Student: The target is MliC, the membrane-bound inhibitor of c-type lysozyme from Parasphingopyxis, with this sequence: MRSMAIATTFLALGACSGGSTTDTAEPDTAGPGTDIVAPETHEAIPQAFQGRWDFTEDTCADPGSEMRLDIEADRISYYESSATPETITQTGPGALTVDHRFSGEGEEWTETLAYSLSEDGERLTVTSPDGSMSVRMRCPA

The starting binder is this nanobody: EVQLVESGGGLVQAGGSLRLSCVASGIISSKRPLAWYRQPPGNERDWVATIAGGHAQYADSVKGRFTVSRDNAKNTLYLQMNSLEPEDTATYYCWDERRRIWGQGTLVTVSS

Where do they meet?

Tutor: The site on the target includes loops carrying Phe55, Asp62, Glu66, Met67 and Tyr79, a helical stretch at Asp58, and strands carrying Glu111, Ser128 and Ser132 to Val135. The nanobody uses its CDR loops and some framework residues. Numbering is sequential along each chain, with no antibody scheme. All the structures and binding effects here are computed, not measured. Each variant is compared with the baseline, the best design so far.

Student: What does P33K do in the binder's CDR1?

Tutor: It is predicted to be very harmful. Pro33 rests against the target's Glu66 and Met67, and with lysine the complex cannot be placed reliably. Despite the acid nearby, a long, charged side chain may be a poor substitute for a compact ring.

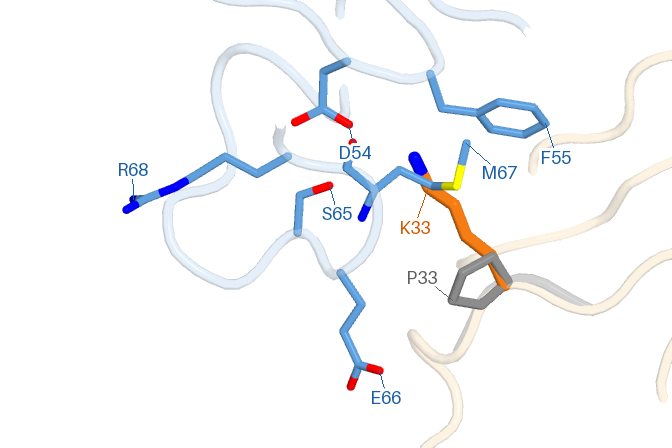
P33K laid onto the earlier design's pose near Phe55, Glu66 and Met67, with the old side chain gray, the new one orange and target residues blue. Dashes in these pictures mark polar contacts in a single prediction; only those that persist from model to model count as bonds in the text.

Student: And K31R, in the same loop?

Tutor: Predicted binding is essentially unchanged, so the baseline keeps lysine. Both residues form a salt bridge with the target's Asp62 and lie against Gly64 and Glu66. Arginine adds a hydrogen bond to the Gly64 backbone, to no evident benefit.

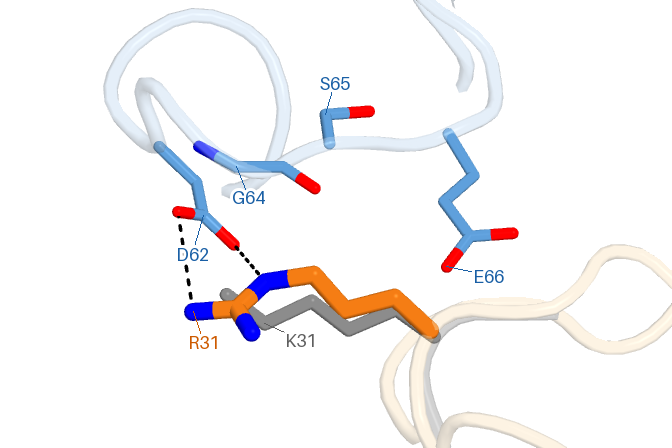
K31R with target residues Asp62, Gly64, Ser65 and Glu66.

Student: What about E97L in CDR3?

Tutor: It outperforms the baseline in silico and is carried forward. Glu97 only grazes the target's Met67, Ser134 and Arg136, whereas leucine settles against Met67. The binder's Arg98 also gains a salt bridge to Glu66. A nonpolar neighbor probably suits methionine, and removing a negative charge may help on this acidic surface.

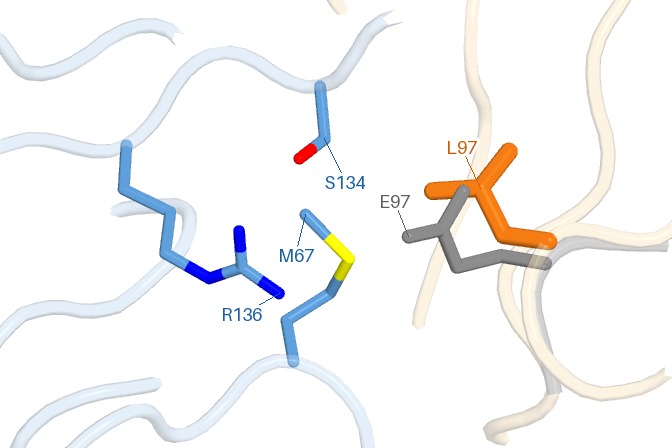
E97L with target residues Met67, Ser134 and Arg136.

Student: How does S29T fare in CDR1?

Tutor: It is predicted to be harmless, but brings no gain, so serine stays. Either hydroxyl makes a hydrogen bond to the target's Glu66, and threonine's extra methyl seems to matter little.

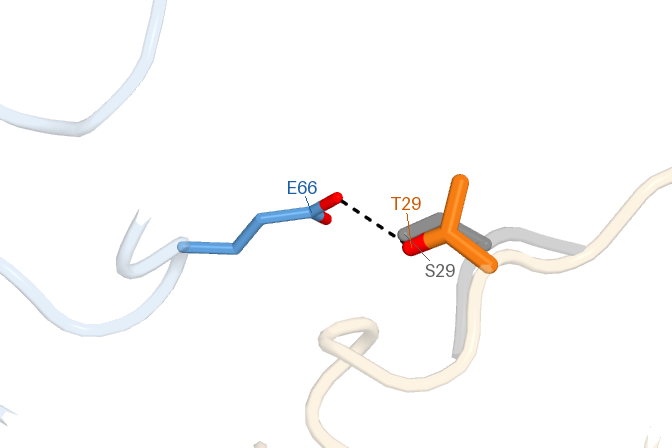
S29T with target residue Glu66.

Student: What happens with R98P in CDR3?

Tutor: Predicted binding is weaker. Arg98 forms salt bridges with the target's Glu66, Glu80 and Glu105 and leans on Tyr79, while proline merely brushes Glu66. Elsewhere, the binder's Lys31 gains contact with Gly64 and its Arg100 with Leu113, apparently without making up the loss.

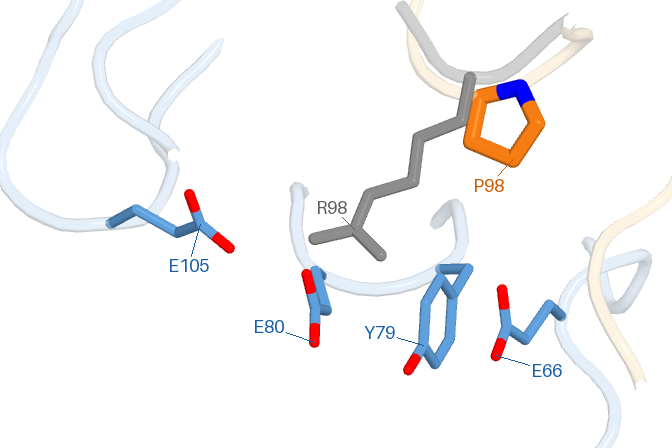
R98P with target residues Glu66, Tyr79, Glu80 and Glu105.

Student: And R98A?

Tutor: This also underperforms in silico. Alanine keeps no lasting contact with the target, although the binder's Lys31 gains packing against Asp62. Proline's backbone constraint is therefore unlikely to be the whole story, since both swaps give up arginine's reach as well as its charge.

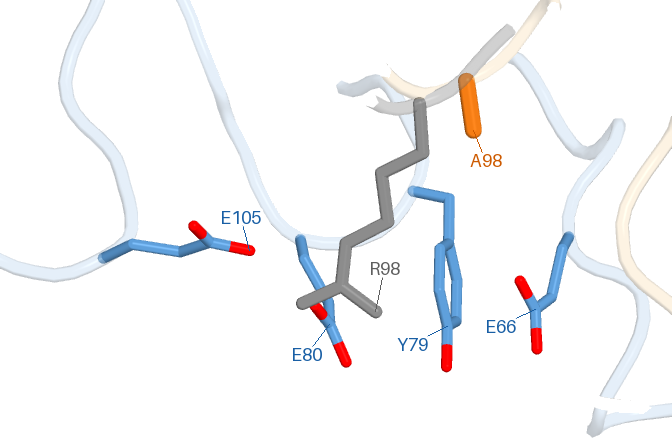
R98A with target residues Glu66, Tyr79, Glu80 and Glu105.

Student: What does Q57K do in CDR2?

Tutor: Predicted binding is sharply reduced. In the baseline, Gln57 lies against the target's Phe55 and hydrogen-bonds to the backbone of both Phe55 and Val135. Lysine retains the Phe55 contacts, but loses the Val135 bond and brings a positive charge near the target's Arg123. That loss and the likely repulsion seem to outweigh a new hydrogen bond from the binder's His55 to Asp58.

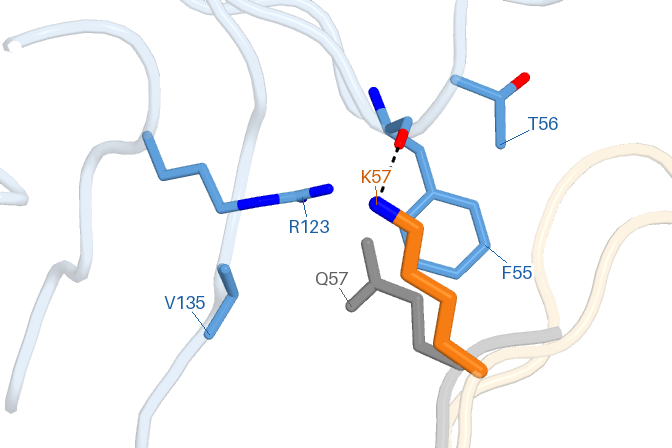
Q57K with target residues Phe55, Thr56, Arg123 and Val135.

Student: How about R32Q in CDR1?

Tutor: That swap is expected to hurt. Arg32 makes a salt bridge with the target's Glu66, which glutamine hardly reaches. A shorter, neutral side chain appears unable to replace the charge pair.

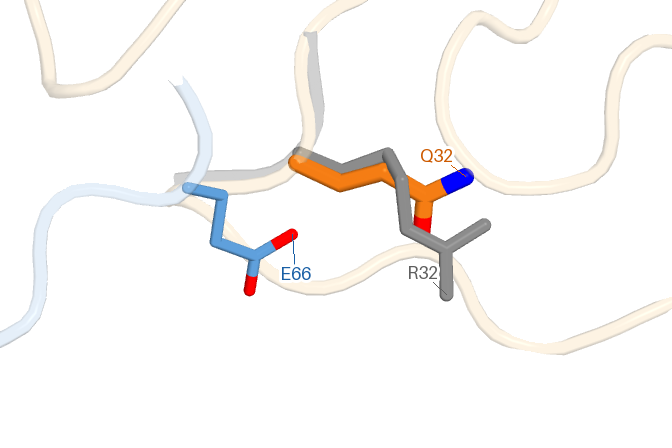
R32Q with target residue Glu66.

Student: And T50W in CDR2?

Tutor: It underperforms badly in silico. Thr50 sits against the target's Phe55, and tryptophan leaves no trustworthy model of the complex. Aromatic rings can stack well, but there may be no room here for one so large.

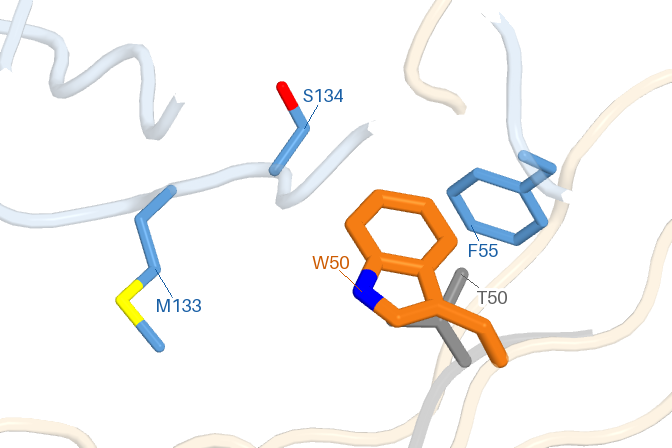
T50W with target residues Phe55, Met133 and Ser134.

Student: What is the outcome of R100Y in CDR3?

Tutor: Predicted binding is much weaker. Arg100 pairs with the target's Glu111 and hydrogen-bonds to Ser128. The tyrosine variant has no dependable placement, so its contacts are unknown, but losing the positive charge opposite Glu111 is a plausible cause.

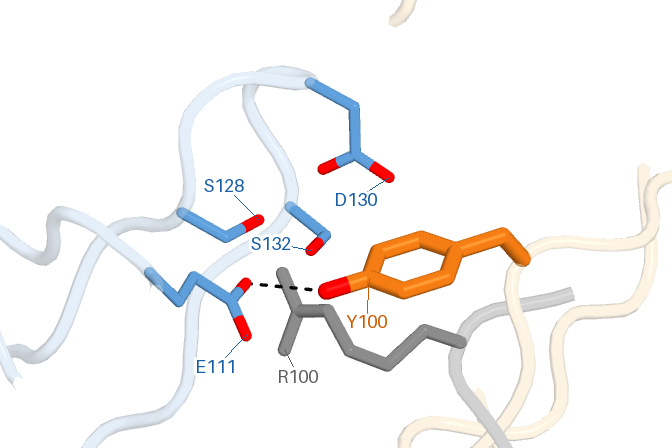
R100Y with target residues Glu111, Ser128, Asp130 and Ser132.

Student: What about P33G, back in CDR1?

Tutor: It is expected to hurt a great deal. Glycine removes the ring that meets the target's Glu66 and Met67, and the binding arrangement becomes uncertain. Since both a longer and a smaller residue do poorly, proline's shape or its stiffening of the loop probably matters.

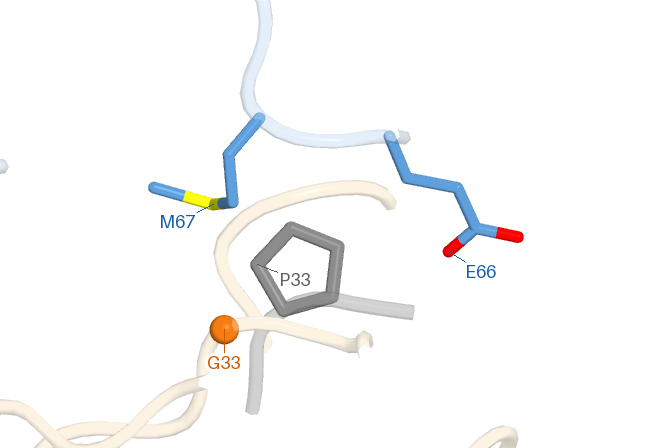
P33G with target residues Glu66 and Met67.

Student: And R32Y beside it?

Tutor: Predicted binding is greatly reduced, and no convincing complex emerges. Tyrosine cannot reproduce the salt bridge to the target's Glu66. Glutamine lacks that charge too and costs less, so the bulky ring may be an additional problem.

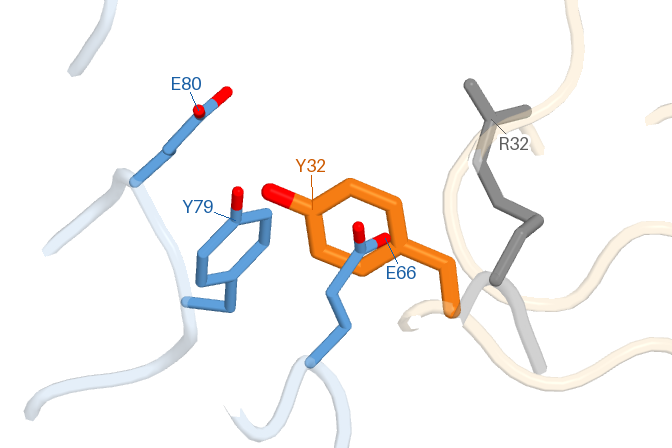
R32Y laid onto the earlier design's pose near target residues Glu66, Tyr79 and Glu80.

Student: What does R98I do in CDR3?

Tutor: It outperforms the baseline by a wide margin in silico and takes its place. Isoleucine gives up the salt bridges to the target's Glu66, Glu80 and Glu105, and nestles against Glu66 and Tyr79. Elsewhere in the binder, Lys31 gains contact with Gly64, His55 gains a hydrogen bond to Asp58, and Gln57 loses its bond to the Phe55 backbone.

Student: How does that fit with proline and alanine?

Tutor: Neither of those makes firm contact with Glu66 or Tyr79. The inference is that filling this space matters more than charge. Arginine reaches both, but is flexible and costly to strip of water, so a branched nonpolar side chain may do the job more cheaply.

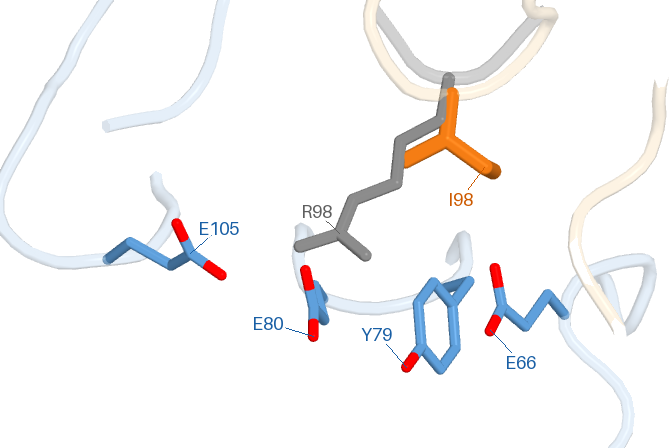
R98I with target residues Glu66, Tyr79, Glu80 and Glu105.

Student: How does R32H in CDR1 compare with this baseline?

Tutor: Predicted binding is weaker. Histidine makes a hydrogen bond to the target's Glu66 in place of the salt bridge, and the binder's His55 loses its bond to Asp58. Histidine is shorter and mostly neutral, so, as with glutamine and tyrosine, arginine's reach and charge seem to be missed.

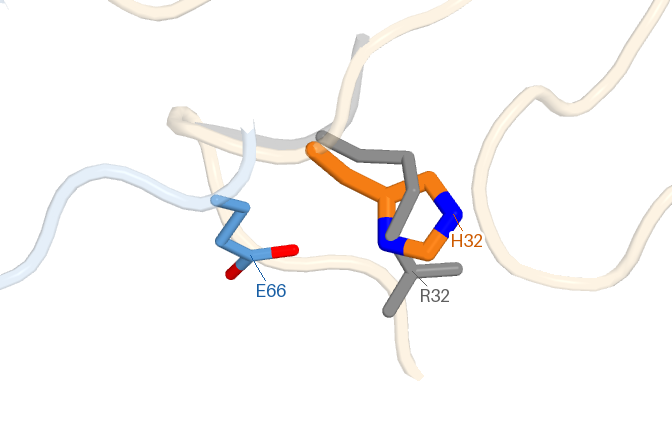
R32H with target residue Glu66.

Student: And R99S in CDR3?

Tutor: Predicted binding is about the same, and arginine stays. Neither residue has a persistent contact with the target. The binder's Arg32 does lose its salt bridge to Glu66 in this model, and the contacts don't explain why that costs nothing. It suggests that this bridge may be only part of Arg32's value.

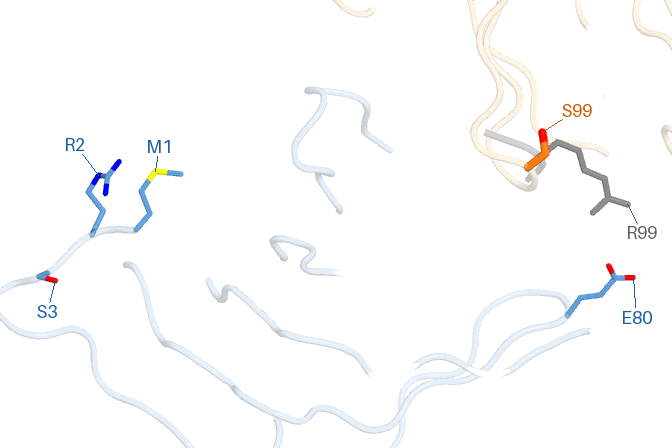
R99S with target residues Met1, Arg2, Ser3 and Glu80.

Student: What does K31R do in CDR1 with Leu97 and Ile98 present?

Tutor: Again predicted binding is unchanged, and lysine is retained. Arginine preserves the salt bridge to the target's Asp62 and the contacts with Gly64 and Glu66, while the binder's His55 loses its bond to Asp58. Either positive residue seems to serve.

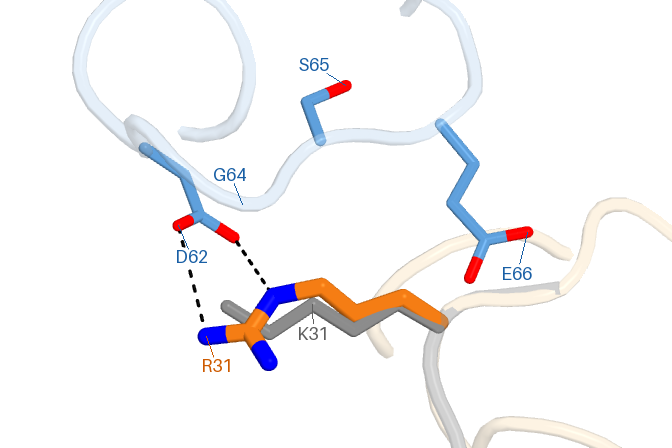
K31R with target residues Asp62, Gly64, Ser65 and Glu66.

Student: Which design is best overall?

Tutor: The one carrying E97L/R98I. Its predicted binding is much stronger than that of the starting nanobody, and its interface is modelled with confidence. Its sequence is: EVQLVESGGGLVQAGGSLRLSCVASGIISSKRPLAWYRQPPGNERDWVATIAGGHAQYADSVKGRFTVSRDNAKNTLYLQMNSLEPEDTATYYCWDLIRRIWGQGTLVTVSS

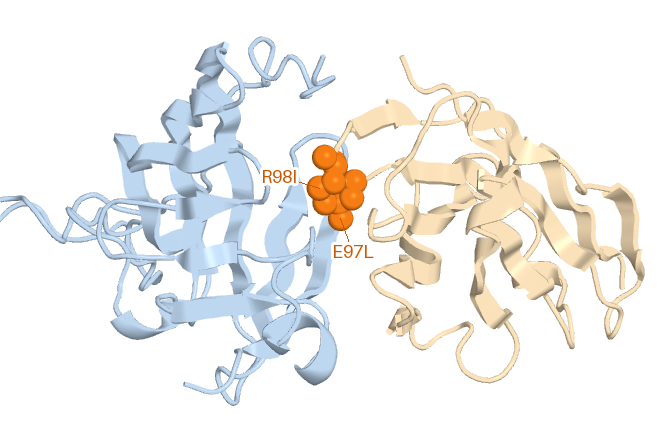
The whole final complex, with the target pale blue, the binder pale orange and the E97L/R98I side chains as orange spheres.

Student: So what does this target want from a binder?

Tutor: The predictions favor nonpolar side chains at binder positions 97 and 98. Isoleucine at 98, against the target's Glu66 and Tyr79, gives the largest gain. Leucine at 97 meets Met67 when introduced, though that contact is not evident in the final model.

They also favor positive charge in particular places: Arg32 facing Glu66, Arg100 facing Glu111, and lysine or arginine at 31 facing Asp62. Pro33 is worth keeping against Met67, as are the small Thr50 and neutral Gln57 beside Phe55. Position 29 accepts serine or threonine, and 99 tolerates serine.

The binder's Tyr37, Trp47, Trp95 and Trp102 cover the target's Ser132 and Met133, while its Ala52 and His55 flank Phe55, but no variant tests their importance.

The predictions argue against a bulky ring at 50, tyrosine at 100, neutral replacements at 32, lysine or glycine at 33, and alanine or proline at 98. They also disfavor lysine at 57, near the target's Arg123. Even on this acidic site, positive charge seems to help only where it is well placed, and close nonpolar packing can be worth more than salt bridges.